# Mutations in a helical minibinder against an Actinomycetota protein

An arginine near the target's N terminus stood out in the binding site, a positive charge beside a loop bearing both aspartates and leucines. From there the site ran along a hydrophobic strand to a helix. The target was an unannotated protein from Actinomycetota, or possibly one domain of it, and the binder was an 88-residue helical minibinder. All structures and outcomes were computational predictions, untested by experiment.

Target sequence: MLKGRRMAFDYGDARIGIAISDMDGLLAVPLATVKNVLETRENELRALVAEYSPIHLYVGRPLHLSGKEGESSAKAQAFSELLKDITGIPVSLIDERLSTVSAARALKEAGRTAKQARKVIDEAAAVEILEMALNAEKAKR

Starting binder sequence: MPSEEKKRALQMLREFLYEIQTSPNPEEVVRERLREIRRFVDEHGDKFDEEDRREIEFFREFITRFYRRFRAFRRAGRRFFRRLLRRR

This is the structural model for those sequences.
């Protein structure tokens, strides 16, 4: 694997959960949650990416059995294009597995409404996305 | 290339992060696992250069920040994690 950090993003309408890796791509940890507010999100995302200088960005692409796959996938695609535009760093989409990210989303949808609960769930989903991405990188080598 | 000891320390941190999210008592996990990781790095100190130590500290800090936010979540979601862990 190339040396350098990776970041992954769990894009949601209200919040974006973010995870980061070590320089060797061996560990993914939760980094932050950014409010998805048009007036502020680009500056916050640009600053965060500039602080850690990742070599590759990953955006989760949801696969839902519930039937809203097309809309959520289109939003993830648009967000990946925004990230590429504002950072200049390569961005890839990662198809989410049902057994990991879908479980976190199901719990969010089941009405866990405490502010800190939602941030933890968003960041945990981003960690799972990043682990999938890192495993895919290792498989290519 | 990361040493085997560095890979092991990062795996210990990965397991720690997982246990914080799944344990019914994450406060105990934080105390025990951070001490265990610190001891491992100290015992194998000659296998960790300055960059390695900065990386390990970087992740310890992020996991600690996550735990602090998790403490607020813990009160709201403790019943949730126990229910999830009991699923058949």
């Amino acid at each position: 694997m190339l040396k350098g950090r990776r970041m992954a993003f769990d894009y949601g309408d209200a919040r974006i959960g973010i995870a980061i890796s070590d320089m060797d791509g061996l560990l993914a940890v939760p980094l932050a949650t950014v409010k998805n507010v048009l007036e502020t999100r680009e500056n916050e995302l640009r600053a965060l990416v500039a602080e850690y200088s990742p070599i590759h960005l990953y955006v989760g692409r949801p696969l839902h059995l519930s039937g809203k796959e097309g809309e959520s996938s289109a939003k993830a695609q648009a967000f990946s294009e925004l990230l590429k535009d504002i950072t200049g760093i390569p961005v890839s989409l990662i198809d989410e597995r049902l057994s990991t990210v879908s479980a976190a989303r199901a719990l969010k949808e089941a009405g866990r409404t405490a502010k800190q609960a939602r941030k933890v769930i968003d960041e945990a989903a981003a960690v799972e996305i990043l682990e999938m991405a890192l495993n895919a990188e290792k498989a290519k080598r | 290339m990361p040493s085997e000891e560095k890979k092991r320390a990062l795996q210990m941190l990965r397991e720690f992060l997982y246990e914080i999210q799944t344990s019914p008592n994450p406060e105990e996990v934080v105390r025990e696992r951070l001490r265990e990781i610190r001891r491992f790095v100290d015992e194998h100190g000659d296998k960790f250069d300055e960059e390695d130590r900065r990386e390990i500290e970087f992740f310890r800090e992020f996991i600690t920040r996550f735990y602090r936010r998790f403490r607020a979540f813990r009160r709201a979601g403790r019943r949730f994690f126990r229910r999830l862990l009991r699923r058949r």

Each trial introduced mutations into the parent sequence, meaning the best binder up to that point, and was judged against it. Only mutations from trials that improved on the parent were carried forward.

## The hydrophobic strand and the patch around target Arg5

Trial 1 tested P2R+E51Y+F66R. Binder Pro2 had rested on target Asp24 and Leu26, Glu51 had paired with target Lys3, and Phe66 had lain against target Pro30 and Val120. Relative to the parent sequence, the mutations were predicted to disfavor complex formation. The binder shifted: Arg2 found no lasting partner, Tyr51 met target Lys3 and Met23, and Arg66 bonded to target Glu123 and the Leu31 backbone. These polar bonds may not have repaid the lost hydrophobic packing, although no single mutation could be blamed.

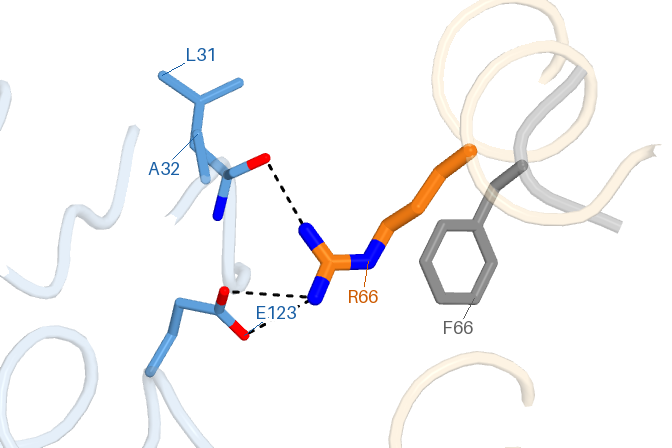
F66R near target Leu31 and Glu123, with the old binder laid onto the new pose, the old side chain gray, the new one orange and target residues blue. Only one of the repeated predictions is pictured each time, with dashes for its possible hydrogen bonds; a bond that most other predictions lack is treated as absent in the text.

Trial 2 introduced R14A+L17P+A76G. In binder helix 1, Arg14 had contacted target Leu27 and paired with Glu131, while Leu17 had covered target Pro30. Binder Ala76 had grazed target Ala114. Predicted binding went down. Ala14 kept only marginal contact, Pro17 still met target Pro30, and Gly76 had no steady partner. The pose moved, and binder Ile63 left target Val29. Proline lacks the amide hydrogen that helical bonding requires, so distortion of helix 1 was a plausible cause.

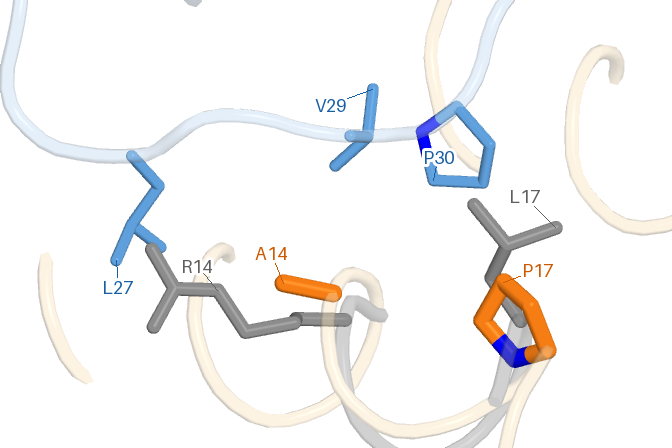
R14A and L17P near target Leu27, Val29 and Pro30, with the old binder laid onto the new pose.

Trial 3 made F59M+F62A in binder helix 3. Phe59 had contacted target Ser21, Asp22, Leu27 and Val29, and Phe62 had lain against target Leu31 and Tyr52. With these mutations, binding was expected to improve greatly, and the variant became the parent sequence. Met59 kept the same partners, Ala62 met target Val29, and binder Phe66 gained contact with target Glu123. Replacing rigid rings with one flexible and one small side chain may have let the helix settle against the strand, but the two contributions were not separated.

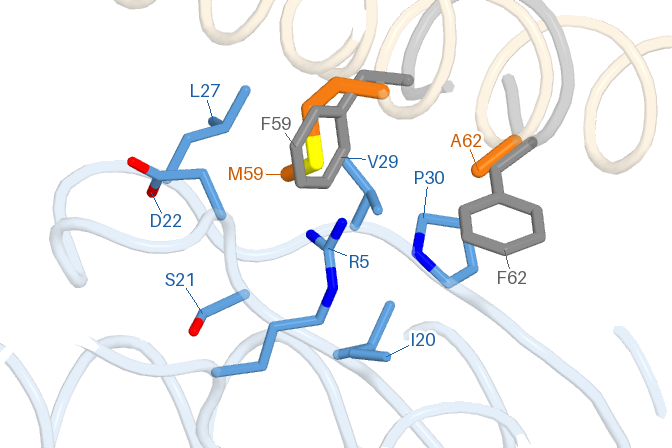
F59M and F62A with target Ser21, Asp22, Leu27 and Val29.

Trial 4 combined E55D+R60K+A62N. Binder Glu55 had formed a salt bridge with target Arg5 and a hydrogen bond to the Met23 backbone. Binder Arg60 had no steady partner, and Ala62 had touched target Val29. Per the model, the combination probably enhanced recognition, and it became the parent sequence. Asp55 kept both polar bonds and now lay against target Asp22, despite the like charges there and at Asp24. Lys60 stayed free, and Asn62 remained on target Val29. The shorter acid may have fitted the loop more snugly, though its effect was not isolated.

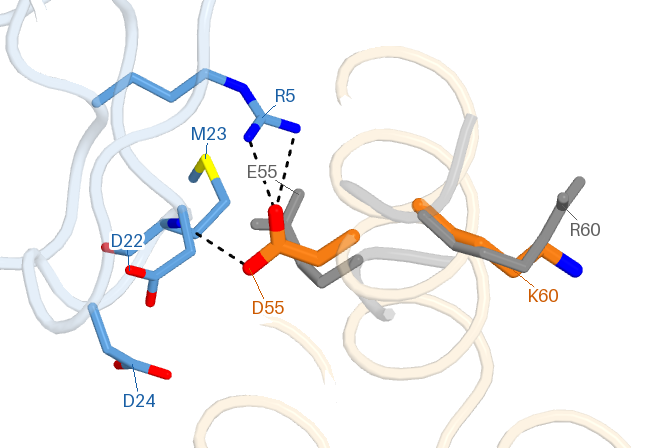
E55D and R60K with target Arg5, Asp22, Met23 and Asp24.

## The rim of the acidic loop and the binder's outer surface

Trial 5 tested R14A+R86M. Binder Arg14 had by now been bonding to the backbone of target Leu26 and leaning on Leu27, whereas binder Arg86 had no steady contact. In this variant, predicted recognition was intact. Ala14 only brushed target Leu27, and Met86 stayed free. Arg14 thus appeared dispensable in this parent, which cast further suspicion on the proline in trial 2.

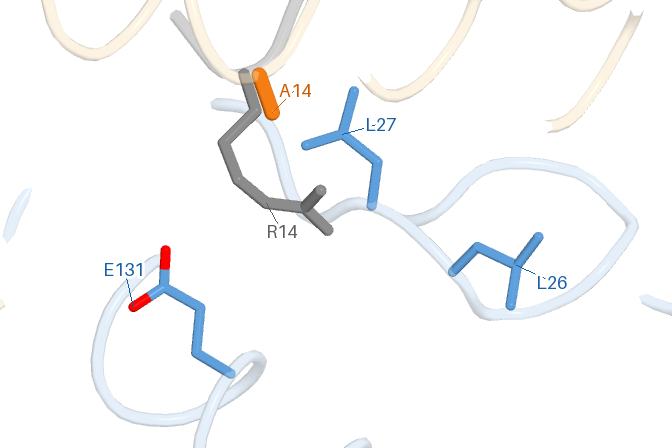
R14A with target Leu26, Leu27 and Glu131.

Trial 6 introduced E51D+R78L. Binder Glu51 had only skimmed target Lys3 and Met23, and Arg78 had no partner. Relative to the parent sequence, the pair seemed to leave modelled complex formation unaffected. Neither new residue held a target contact, and there had probably been little to lose.

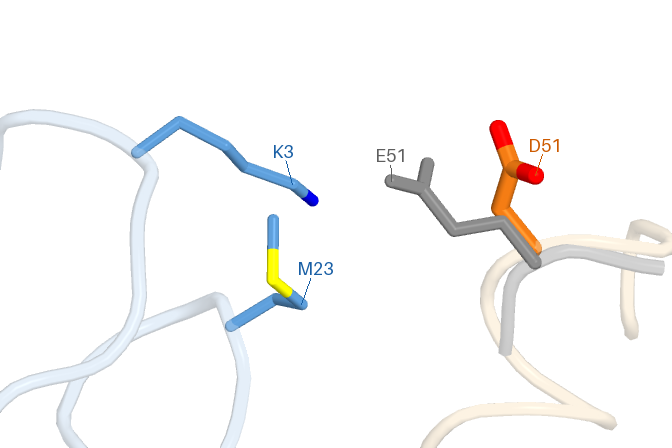
E51D with target Lys3 and Met23.

Trial 7 made K6R+R75V. Binder Lys6 had paired with target Asp24 near the like charge of target Lys3, while Arg75 had been unengaged. Predicted binding was flat. In a shifted pose, Arg6 bridged target Asp22 and Asp24, Val75 stayed free, and binder Arg14 approached target Lys138. That repulsion, or the cost of stripping water from charged groups, may have offset the added salt bridge.

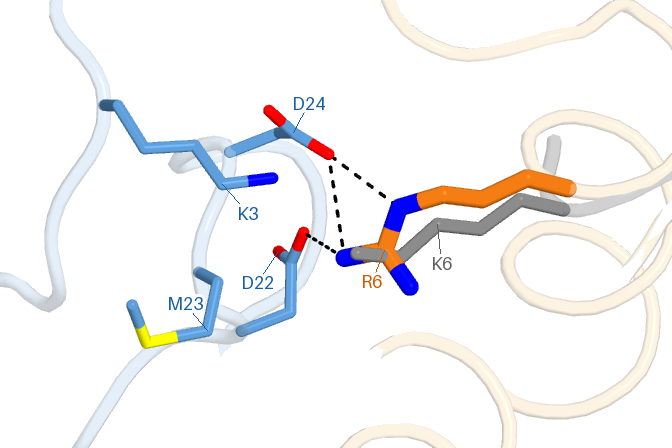
K6R with target Lys3, Asp22 and Asp24.

Trial 8, R78G+R87N, replaced two binder arginines that had made no lasting contact. With these mutations, binding was expected to stay about the same. Neither Gly78 nor Asn87 engaged the target, suggesting that these positions lay outside the working interface.

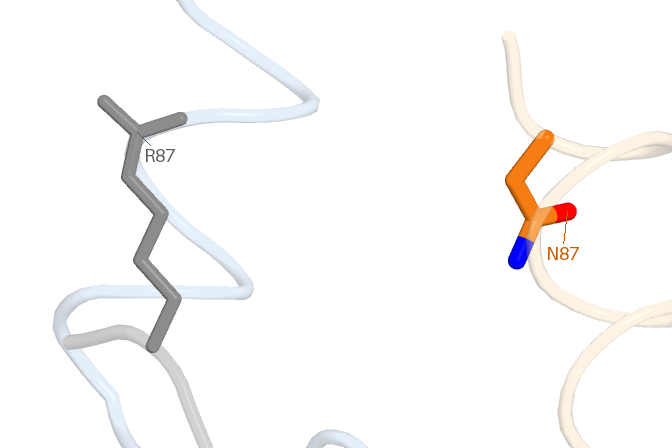
R87N, with the old binder laid onto the new pose and no target residue near enough to draw.

## From the acidic loop to the helix at target Val120

Trial 9 tested M59E+F73N. Binder Met59 had nestled among target Ser21, Asp22, Leu27 and Val29, while Phe73 had grazed target Gln116 and Val120. Per the model, the pair probably impaired recognition. Glu59 gained a salt bridge to target Arg5 and a hydrogen bond to the Asp22 backbone, but it left target Leu27 and sat near the Asp22 carboxylate. Asn73 remained marginal. The likelier cause was the charge at position 59, placed in a partly hydrophobic spot beside another acid.

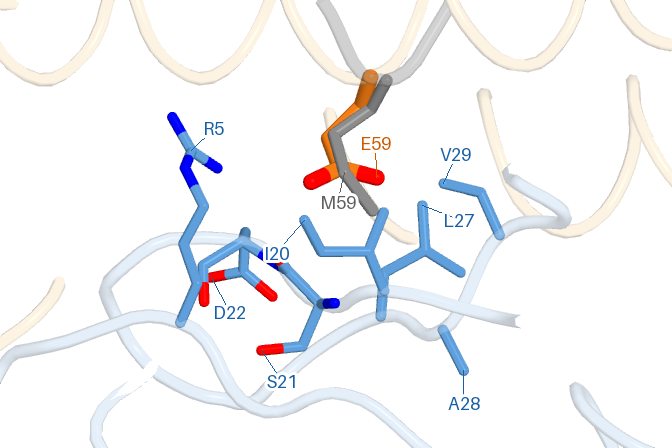
M59E with target Arg5, Asp22, Leu27 and Val29.

Trial 10 introduced F66W+F70Y. Both binder phenylalanines had rested on target Val120, and Phe66 also on target Pro30. In this variant, computed recognition was essentially unchanged. Both new rings kept those contacts, and Trp66 also reached target Glu123 and hydrogen-bonded to the Val120 backbone. This surface apparently accommodated larger, more polar aromatics without rewarding them.

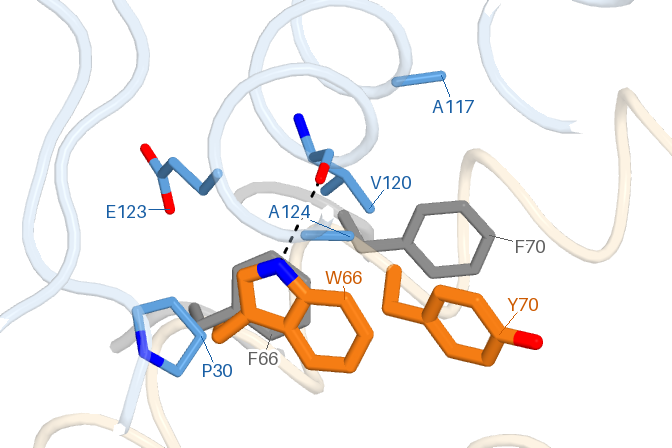
F66W and F70Y with target Pro30, Val120 and Glu123.

Trial 11 combined K6R+E61Q+F73E. Binder Lys6 had paired with target Asp24, Glu61 had been free, and Phe73 had brushed target Gln116 and Val120. Relative to the parent sequence, predicted complex formation seemed unaffected. Arg6 again bridged target Asp22 and Asp24, Gln61 stayed free, and Glu73 paired with target Lys119. Salt bridges at the rim probably added little because water competes well for exposed charges.

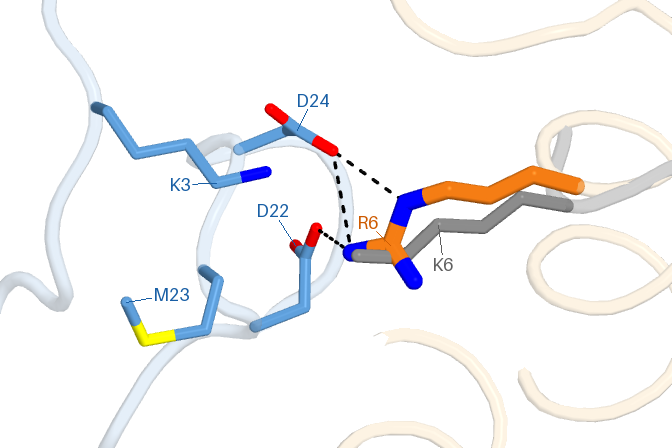
K6R beside target Lys3, Asp22, Met23 and Asp24.

Trial 12 made F73E+F81Y. Binder Phe73 had lain at the fringe of target Gln116 and Val120, and Phe81 had no steady partner. The prediction for binding was flat. Glu73 merely skimmed target Gln116 through Val120, and Tyr81 remained unengaged. The salt bridge to target Lys119 did not recur, suggesting that it was incidental.

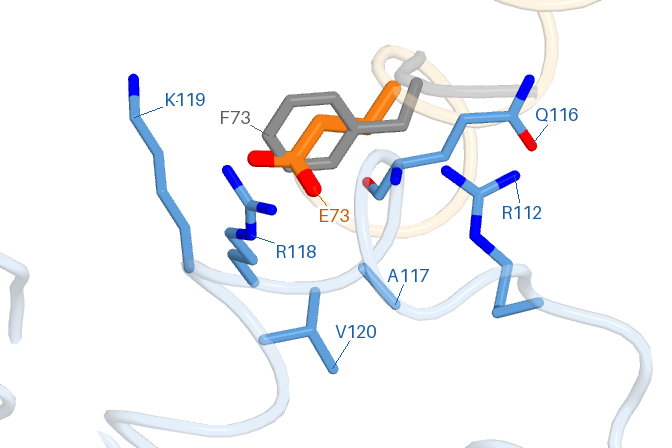
F73E with target Gln116, Lys119 and Val120.

## Charged and nonpolar contacts along binder helices 1 and 3

Trial 13 tested D55K+L85W. Binder Asp55 had engaged target Arg5, Asp22 and Met23, while Leu85 had no lasting contact. With these mutations, binding was expected to weaken greatly. The binder could no longer be placed reliably, so new contacts could not be assigned. The probable cause was charge reversal, which would turn attraction to target Arg5 into repulsion.

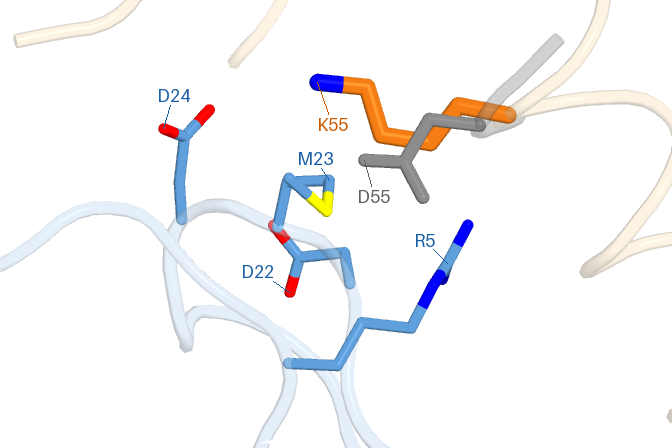
D55K with target Arg5, Asp22, Met23 and Asp24.

Trial 14 introduced P2I+R69Q. Binder Pro2 had touched target Asp24 and Leu26, and Arg69 had paired with target Glu123. Per the model, the mutations probably left recognition intact. Ile2 kept the proline's contacts, while Gln69 only grazed the target helix. Binder Arg65 took over the bridge to target Glu123 and bonded to the Pro30 and Leu31 backbone, possibly compensating.

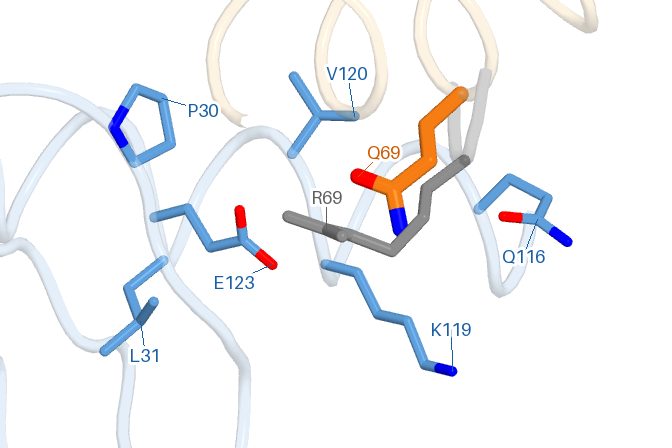
R69Q with target Gln116, Lys119, Val120 and Glu123.

Trial 15 combined L10F+L17V+I63F. Binder Leu10 had contacted target Asp22, Leu26 and Leu27, Leu17 had covered target Pro30, and Ile63 had met target Val29. In this variant, predicted recognition was far poorer. Phe10 retained the leucine's partners, but Val17 and Phe63 both lost steady contact with the target. Valine may have been too short and phenylalanine the wrong shape for the strand, although their individual costs remained unknown.

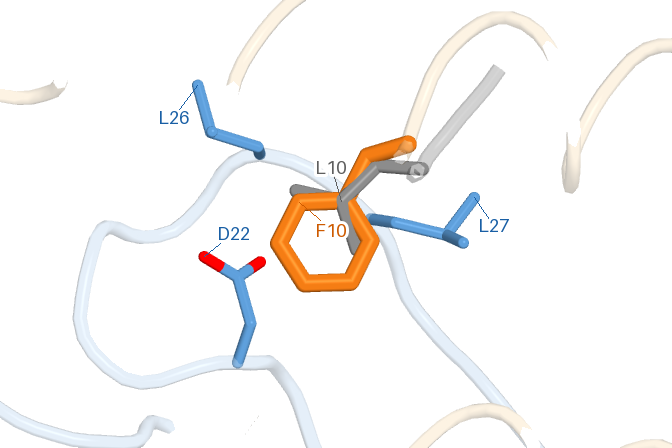
L10F with target Asp22, Leu26 and Leu27.

Trial 16 made D55W+F66L+R74Y. Binder Asp55 had bonded to target Arg5 and the Met23 backbone, Phe66 had spanned target Pro30 and Val120, and Arg74 had been free. Relative to the parent sequence, the set was predicted to disfavor complex formation strongly. No reliable pose emerged. As in trial 13, removal of the acid at position 55 was the leading suspect, though loss of the ring at position 66 may have contributed.

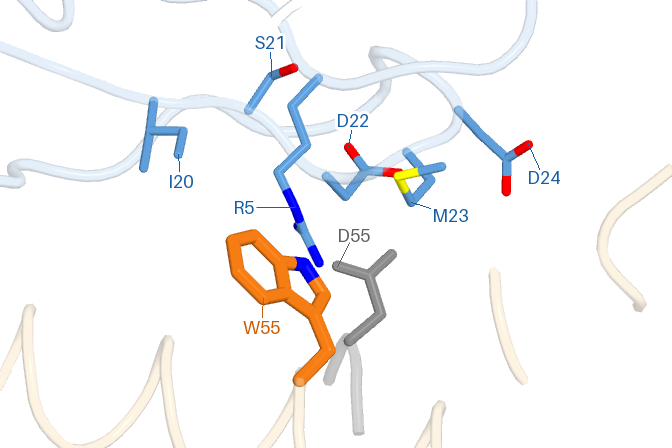
D55W with target Arg5, Asp22, Met23 and Asp24.

Trial 17 tested L10R+N62M. Binder Leu10 had lain on target Asp22, Leu26 and Leu27, and Asn62 on target Val29. Predicted binding fell. Both new residues kept those contacts, and Arg10 added salt bridges to target Asp22 and Asp24, so the contacts did not explain the decline. Partial burial of a charge beside the target leucines, or renewed bulk at position 62, might have been responsible.

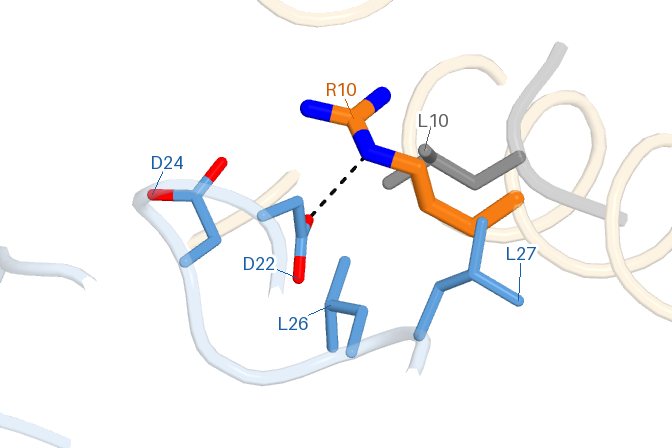
L10R with target Asp22, Asp24, Leu26 and Leu27.

Trial 18 introduced R69M+R86I. Binder Arg69 had formed a salt bridge with target Glu123, and Arg86 had no partner. With these mutations, binding was expected to stay about the same. Met69 settled against target Lys119 and Val120, and Ile86 stayed free. Together with trial 14, this suggested that position 69 did not need a charge.

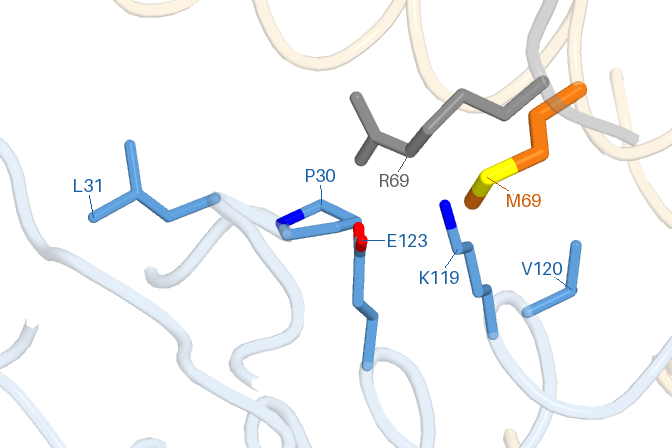
R69M with target Lys119, Val120 and Glu123.

## The interface as a whole

The best design came from trial 4 and carried E55D+F59M+R60K+F62N relative to the starting binder. It was predicted to bind far better than the start, and its interface was modelled with confidence.

Final binder sequence: MPSEEKKRALQMLREFLYEIQTSPNPEEVVRERLREIRRFVDEHGDKFDEEDRRDIEFMKENITRFYRRFRAFRRAGRRFFRRLLRRR

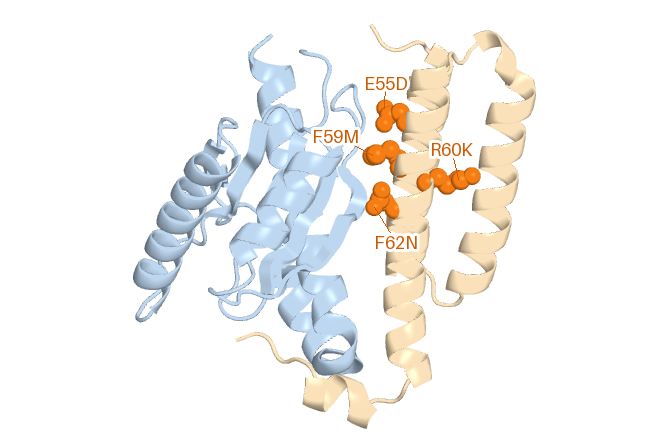
The final complex, with the target pale blue, the binder pale orange and side chains that differ from the start shown as orange spheres.

The predictions favored an acid at binder position 55, aspartate in the best design, to engage target Arg5 and the Met23 backbone. They also favored nonpolar coverage of the target's loop and strand, with Leu10 on target Leu26 and Leu27, Met59 and Ile63 on target Val29, and Leu17 on target Pro30. Position 62 was small, alanine or asparagine, in both improved designs. Aromatic rings at positions 66 and 70 suited target Val120, and binder Phe58, which was never mutated, lay against target Arg5, Ile20 and Tyr52. Because mutations always came in groups, these assignments remained inferences.

Binder positions 6, 14, 69 and 73 tolerated substitution, and extra salt bridges at the rim brought no predicted gain. The predictions argued against removing the acid at position 55, placing charges at 10, 59 or 66, restoring bulk at 62, putting proline in helix 1, or losing the aliphatic contacts at 17 and 63. Overall, they favored a well-fitted hydrophobic face with a carboxylate held against target Arg5.